Mutating a nanobody against a transposase helix-turn-helix domain

This site asks a binder to cover greasy, aromatic side chains while also satisfying the lysines and polar loop backbone among them. It belongs to a transposase putative helix-turn-helix domain-containing protein from Microaerobacter geothermalis, and the binder is a nanobody. All structures and binding effects here are computed estimates that only experiments could confirm.

Target sequence: MLVQKGFKYRLRPTKEQKQKLLQHGGNARFVYNYFLKQNIDYYNKTNKFKFYYELATSLPKLKQELPFLKESFSQSLQMVTRHLDKALKDSFKKEKGFPSFKKKHFLNDSFTCPQKYRLGNGFVFIPKIGEVKWIKHRPLEGKPKSITISQDGNNWYCFRRFKC

Starting nanobody: QVQLQESGGGLVQPGGSLRLSCAASGDISKINNWGWYRQSPGKQRELVATITEEGFKIHVYSVKGRFTISRENAKNAWYLQMNSLKPEDTGVYYCHAQHRRTDGSWGQGTQVTVSS

In silico complex, binder last:
Amino acid sequence: MLVQKGFKYRLRPTKEQKQKLLQHGGNARFVYNYFLKQNIDYYNKTNKFKFYYELATSLPKLKQELPFLKESFSQSLQMVTRHLDKALKDSFKKEKGFPSFKKKHFLNDSFTCPQKYRLGNGFVFIPKIGEVKWIKHRPLEGKPKSITISQDGNNWYCFRRFKC
Amino acid sequence: QVQLQESGGGLVQPGGSLRLSCAASGDISKINNWGWYRQSPGKQRELVATITEEGFKIHVYSVKGRFTISRENAKNAWYLQMNSLKPEDTGVYYCHAQHRRTDGSWGQGTQVTVSS
């Protein structure tokens, strides 16, 4: 899991944008859970895990089999494989526990955009969603490495990450 | 908060068996993975086995076939059956409960010593 460093902005999406946020968050959860289950089965057979490179290279075939995944920004789905990779490695080396399956009813879905987002005065542009206004404006401070969009109950937030 | 208490450690000869138990109390509804870790002298704590809320089990290679994790949901307890114990299994064994949104909880540890 990447350590977040930066500012949190509450989003003010339109109705259509909220539906797309829900879809993007759900797709990220689906891909995470899909690869976690695959990895448990693979480890039990082989004593090995599949990490980022192998997981990411299988994404195009998965998207062909499950077309709803094409509605997400493809690099955001690739970030899911990096997050699972880190979670697996951390469970063995950093005493973080084994990664858990994600649940829809917790209303805490998230996805990360590593590029092609834009930050403007009063909005964030998110690929395949558009310019989403935020409720509380703060001065822009540099260019982050990525942004993470996360759900907390009925609200959505944008976090700016400056990880080196 | 979740409180964890291990039991079942002790001194055993090579080839012997032990069964570790972990009992959980407090806010147990937030637990979604149940595990055992161990710490050998001079080494970092390492995963031994874990079980997910869906019932999937992971055992590390060094204990596969010898150790078995299990969980008893009705008692909020999980166990580590350790068979064919070897001297390299010596260490302090900790139970671990992973929480969904926060750092997990750890037991205080129980000593397992495998020696003649």
């Amino acid at each position: 899991m990447l350590v977040q460093k930066g500012f949190k902005y509450r989003l003010r999406p339109t109705k259509e944008q909220k539906q797309k946020l829900l879809q993007h968050g759900g797709n990220a959860r689906f891909v995470y859970n899909y690869f976690l289950k695959q990895n448990i089965d693979y480890y039990n057979k082989t004593n090995k895990f599949k990490f980022y490179y192998e997981l990411a290279t299988s994404l195009p075939k998965l998207k062909q089999e499950l077309p709803f995944l094409k509605e997400s920004f493809s690099q955001s789905l690739q970030m899911v494989t990096r997050h699972l990779d880190k979670a697996l490695k951390d469970s063995f080396k950093k005493e973080k526990g084994f990664p858990s399956f994600k649940k829809k009813h917790f209303l805490n879905d998230s996805f990360t955009c590593p590029q092609k987002y834009r930050l403007g005065n009063g909005f964030v542009f998110i690929p395949k969603i558009g310019e989403v206004k935020w409720i509380k404006h703060r001065p822009l401070e540099g260019k982050p490495k990525s942004i993470t969009i996360s759900q907390d109950g009925n609200n959505w937030y944008c976090f700016r990450r400056f990880k080196c | 908060q979740v409180q964890l208490q291990e039991s079942g450690g002790g001194l055993v000869q090579p080839g012997g068996s032990l069964r570790l138990s972990c009992a959980a109390s407090g806010d147990i509804s937030k637990i979604n993975n149940w595990g055992w870790y161990r710490q050998s002298p001079g080494k970092q704590r390492e995963l031994v086995a874990t079980i997910t809320e869906e019932g999937f089990k992971i055992h590390v290679y060094s204990v596969k076939g010898r150790f078995t994790i299990s969980r008893e949901n009705a008692k909020n307890a999980w166990y580590l059956q350790m068979n064919s114990l070897k001297p390299e299994d010596t260490g302090v064994y900790y139970c671990h409960a992973q929480h969904r949104r926060t750092d997990g909880s750890w037991g205080q540890g129980t000593q397992v010593t495998v020696s003649s």

Numbering runs sequentially along each chain rather than by an antibody scheme. Mutations are always in the nanobody, and each mutant is compared with the parent sequence, the best design so far.

The first mutant changes asparagine 33 to serine in CDR1 and isoleucine 58 to serine in CDR2. Asn33 hydrogen-bonds to target Ser100 and the Phe98 backbone, while Ile58 rests against target Ile40, Tyr43 and Phe98. The pair is predicted to destabilize the complex severely. No reliable pose emerges, and either lost polar reach or lost hydrophobic bulk could be responsible.

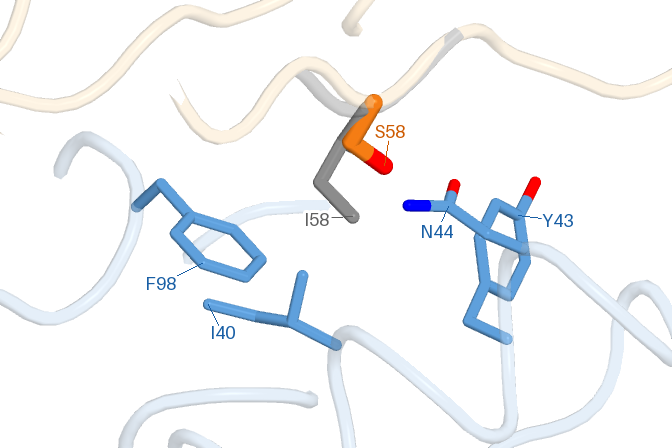
Isoleucine 58 to serine, laid onto the parent's pose near target Ile40, Tyr43, Asn44 and Phe98, with the old side chain gray, the new one orange and target residues blue. Each close-up shows one of several predicted models, with close polar atoms joined by dashes; the text follows the consensus of the predictions, so the two can differ.

Glutamate 54 to tyrosine replaces a CDR2 residue that lies against target Phe101 and forms a salt bridge with Lys103. This ranks far worse. The model cannot place the nanobody with confidence; perhaps the ring fits poorly where a slimmer, flexible side chain sat.

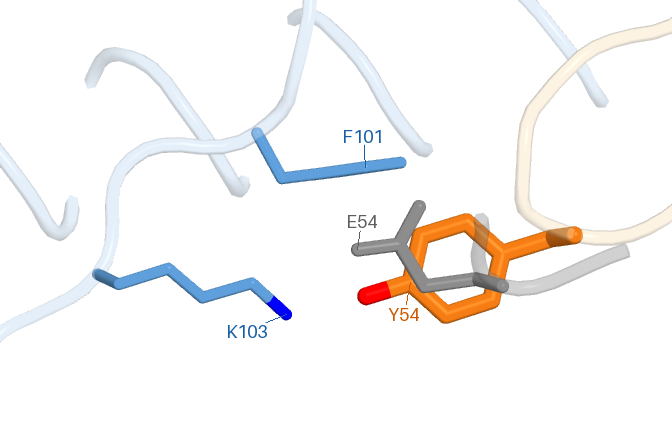
Glutamate 54 to tyrosine, with target Phe101 and Lys103.

Threonine 52 to isoleucine in CDR2 comes with arginine 100 to methionine in CDR3. Thr52 only grazes target Phe98, and Arg100 leans on target Phe106. Together they are expected to hurt badly. With no dependable pose, the cause stays open.

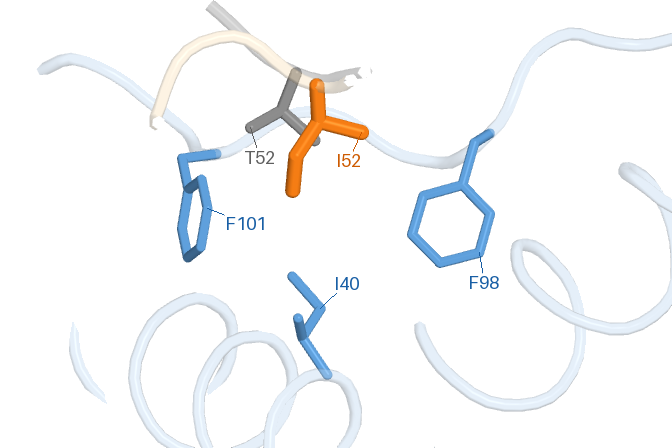
Threonine 52 to isoleucine, with target Ile40, Phe98 and Phe101.

Next are phenylalanine 56 to arginine and isoleucine 58 to valine, both in CDR2. Phe56 sits against target Lys37, Ile40 and Phe101, sharing Ile40 with Ile58. The mutant is far inferior by the score. Both new residues keep the old partners, and Arg56 adds a salt bridge to target Asp41, but it also brings positive charge close to Lys37. That repulsion, the missing ring or the smaller valine may outweigh the gain.

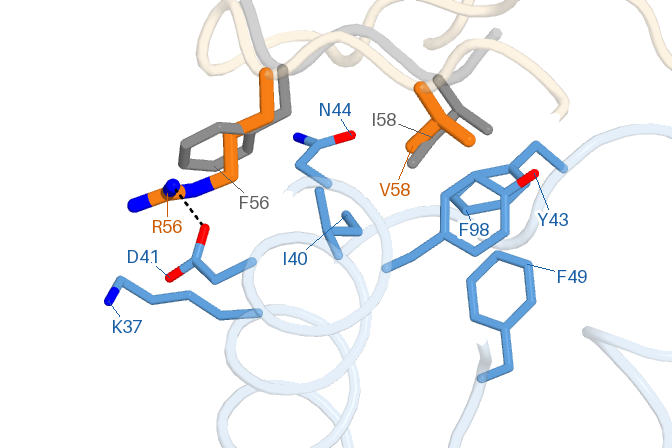
Isoleucine 58 to valine and phenylalanine 56 to arginine, with target Lys37, Ile40, Asp41, Tyr43 and Phe98.

Phenylalanine 56 to leucine is paired with arginine 101 to glutamine, exchanging the same ring and a CDR3 residue that brushes target Phe106 and Asn108. The result is predicted to be deleterious. Leu56 reaches only Ile40, Gln101 just skims Asn108, and nanobody Lys64 loses a hydrogen bond to the target Tyr43 backbone. Leucine plausibly covers too little surface, though its effect is not isolated.

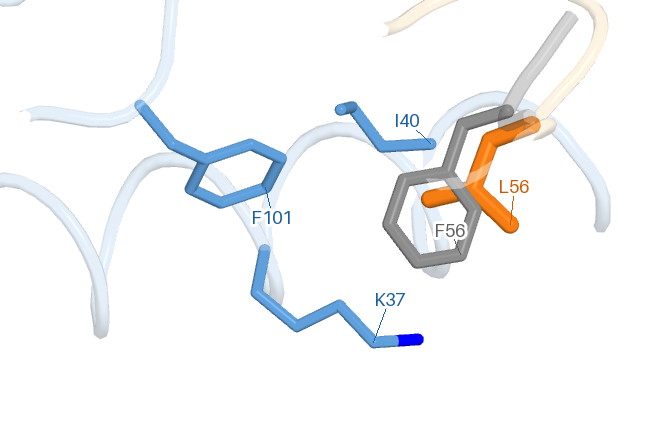
Phenylalanine 56 to leucine, with target Lys37, Ile40 and Phe101.

Phenylalanine 56 to leucine is also tried with histidine 59 to alanine, at a CDR2 position whose backbone hydrogen-bonds to target Tyr43. This ranks much worse than the parent sequence and gives no trustworthy pose. Alanine can still make backbone bonds, so any added harm may be indirect, through the shape of CDR2.

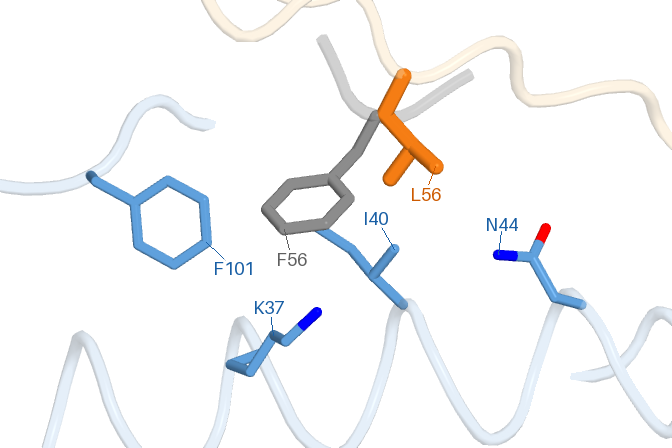
Phenylalanine 56 to leucine, with target Lys37, Ile40, Asn44 and Phe101.

Glutamate 54 to isoleucine and arginine 101 to tyrosine replace the partner of target Lys103 and the light contact with Phe106 and Asn108. A large destabilization of the complex is predicted. The pose is uncertain; a nonpolar group beside Lys103 is one suspect, but Tyr101 is another.

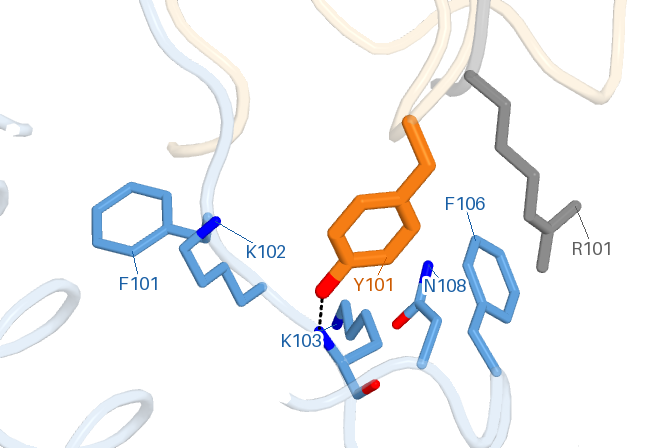
Arginine 101 to tyrosine, with target Phe101, Lys103, Phe106 and Asn108.

Isoleucine 58 to phenylalanine, on the target's Ile40, Tyr43 and Phe98 patch, accompanies arginine 101 to valine at the rim. The combination is expected to hurt. Phe58 gains target Phe49 and Phe92 but leaves Ile40, and Val101 makes no lasting contact. Nanobody Asn32 and Asn33 lose their hydrogen bonds to Ser100, as does the Lys57 backbone to Asn44, suggesting that the larger ring may shift the interface.

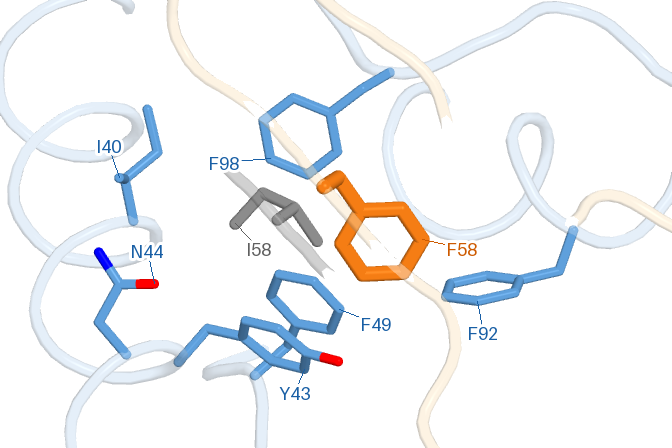
Isoleucine 58 to phenylalanine, with target Ile40, Tyr43, Phe49, Phe92 and Phe98.

In CDR1, asparagine 32 to serine and asparagine 33 to glutamate alter two residues that hydrogen-bond to target Ser100. By the score this is greatly inferior. No convincing pose is found. Unlike asparagine, glutamate cannot donate a side-chain hydrogen bond to a backbone carbonyl, which may matter beside target Phe98.

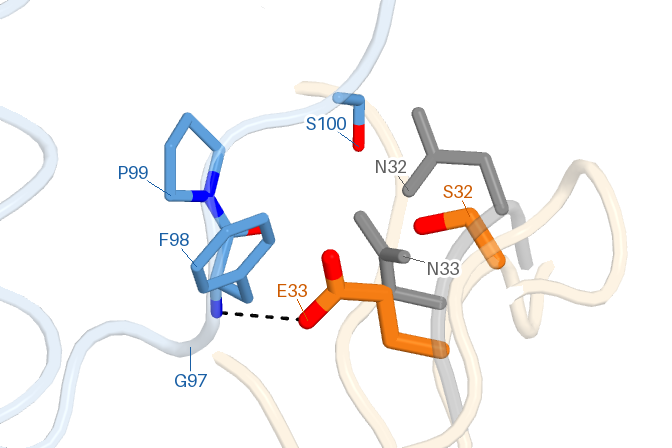
Asparagine 33 to glutamate and asparagine 32 to serine, with target Gly97, Phe98, Pro99 and Ser100.

Threonine 50 to serine removes one methyl group from a CDR2 residue touching target Phe98. It is predicted to be deleterious. Ser50 hardly reaches the ring, and nanobody Asn33 loses its bond to Ser100. The methyl probably fills a small gap and helps seat the target loop.

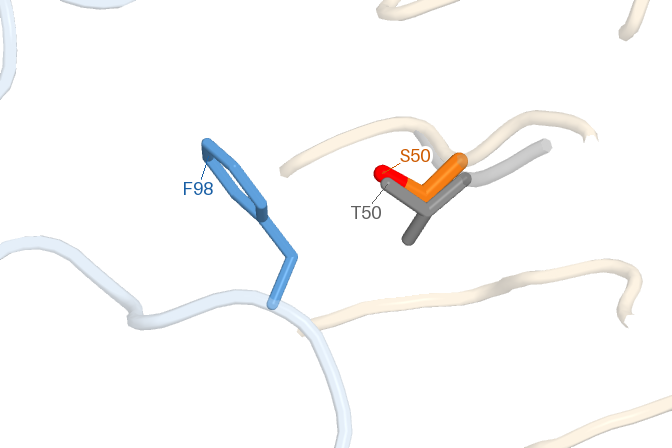
Threonine 50 to serine, with target Phe98.

Glutamate 54 to glutamine and isoleucine 58 to leucine make conservative changes beside target Lys103 and on the Tyr43 patch. The predicted effect is neutral. Gln54 keeps Phe101 without the salt bridge, and Leu58 trades Ile40 for Phe49 while retaining Tyr43 and Phe98. The charge at 54 thus seems dispensable, unless new contacts, such as nanobody Thr52 against Phe101, compensate. The parent sequence is kept.

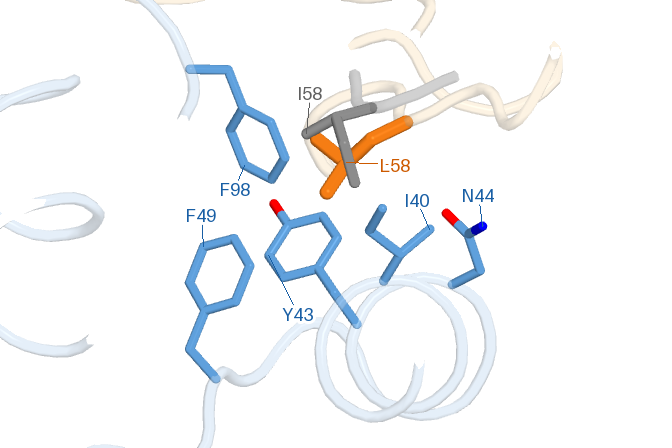
Isoleucine 58 to leucine, with target Ile40, Tyr43, Phe49 and Phe98.

Phenylalanine 56 to tyrosine adds a hydroxyl to the ring lying on target Lys37, Ile40 and Phe101. This is predicted to stabilize the complex and becomes the parent sequence. Tyr56 has the same partners, so the contacts do not explain the gain. A polar tip may simply suit a spot next to lysine.

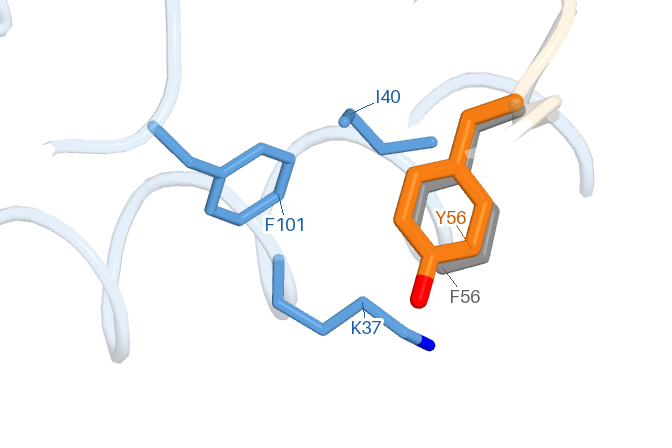
Phenylalanine 56 to tyrosine, with target Lys37, Ile40 and Phe101.

Glutamate 53 to arginine in CDR2 is combined with glutamine 98 to lysine in CDR3. Glu53 forms a salt bridge with target Lys103, while Gln98 scarcely meets target Lys96 and Gly97. The pair ranks better, and both are carried forward. Arg53 has no stable contact, but Lys98 hydrogen-bonds to the backbone of target Lys96, Gly97 and Phe98 and lies against the last two. Nanobody Asp103 gains a salt bridge to Lys96, and Asn33 a bond to the Pro99 backbone. An ammonium group suits exposed carbonyls, making Lys98 the likelier contributor, though it is never tested alone.

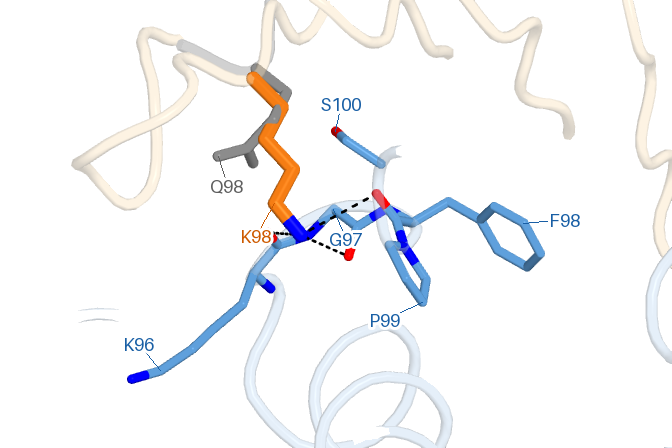
Glutamine 98 to lysine, with target Lys96, Gly97, Phe98, Pro99 and Ser100.

Tyrosine 56 to isoleucine and arginine 101 to tyrosine exchange the ring on target Lys37, Ile40 and Phe101 and an arginine now without steady contact. They are expected to hurt greatly. Ile56 keeps all three partners, Tyr101 grazes Phe106 and Asn108, and nanobody Tyr37 leaves target Glu95. These modest shifts hardly explain the drop, although a flat ring may fit position 56 better.

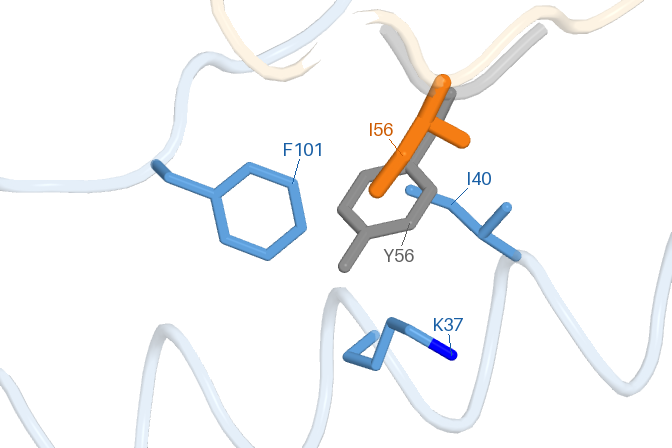
Tyrosine 56 to isoleucine, with target Lys37, Ile40 and Phe101.

Asparagine 32 to aspartate and tryptophan 34 to valine both fall in CDR1. In this parent sequence Asn32 only brushes target Ser100, and Trp34 makes no sustained target contact. The mutant is predicted to be beneficial, and both mutations are kept. Asp32 hydrogen-bonds to Ser100 as Asn33 lets go of it; nanobody Thr52 settles on target Phe98, while Lys98 loses some loop contacts. A carboxylate is a good acceptor for serine, but Val34, still away from the target, could act by reshaping CDR1.

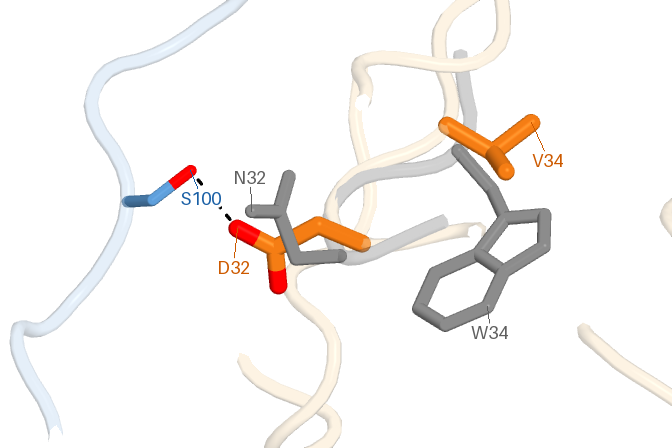
Asparagine 32 to aspartate and tryptophan 34 to valine, with target Ser100.

Aspartate 103 to asparagine neutralizes the CDR3 residue that lies against target Lys96 and forms a salt bridge with it. The mutant ranks about the same and is not adopted. Asn103 barely reaches Lys96, and nanobody Lys98 loses its bond to the Gly97 backbone. The ion pair may be worth little because water competes for both charges.

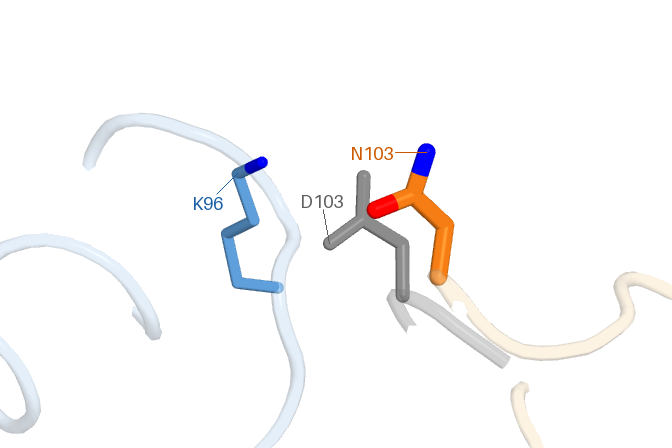
Aspartate 103 to asparagine, with target Lys96.

The best design carries Asp32, Val34, Arg53, Tyr56 and Lys98. It ranks far better than the start, and its interface is predicted with confidence.

Final nanobody: QVQLQESGGGLVQPGGSLRLSCAASGDISKIDNVGWYRQSPGKQRELVATITREGYKIHVYSVKGRFTISRENAKNAWYLQMNSLKPEDTGVYYCHAKHRRTDGSWGQGTQVTVSS

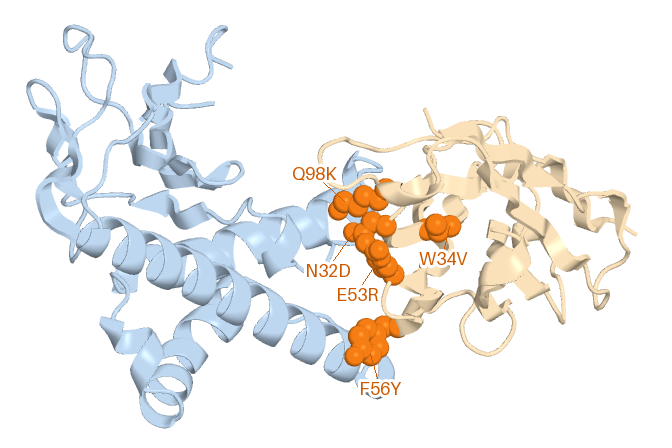
The final complex, with the target pale blue, the nanobody pale orange and side chains that differ from the start as orange spheres.

The predictions favor a closely fitted CDR2 over target Ile40, Tyr43, Phe98 and Phe101: an aromatic ring at 56, preferably tyrosine, isoleucine or perhaps leucine at 58, and threonine at 50. Along the target loop from Gly97 to Ser100, they favor an acceptor at nanobody position 32 and donors at 33 and 98, as aspartate, asparagine and lysine provide. The modelled interface also retains backbone bonds from nanobody residues 57, 59 and 61 to target Tyr43 and Asn44, and framework contacts with Phe92 and Glu95.

Individual salt bridges to target Lys96 and Lys103 appear less important, although position 54 seems to want a slender polar side chain. The predictions argue against tyrosine at 54 and serine at 50. On the weaker evidence of paired mutations, they also disfavor aliphatic or positive residues at 56, shrinking or enlarging 58, and replacing Asn33.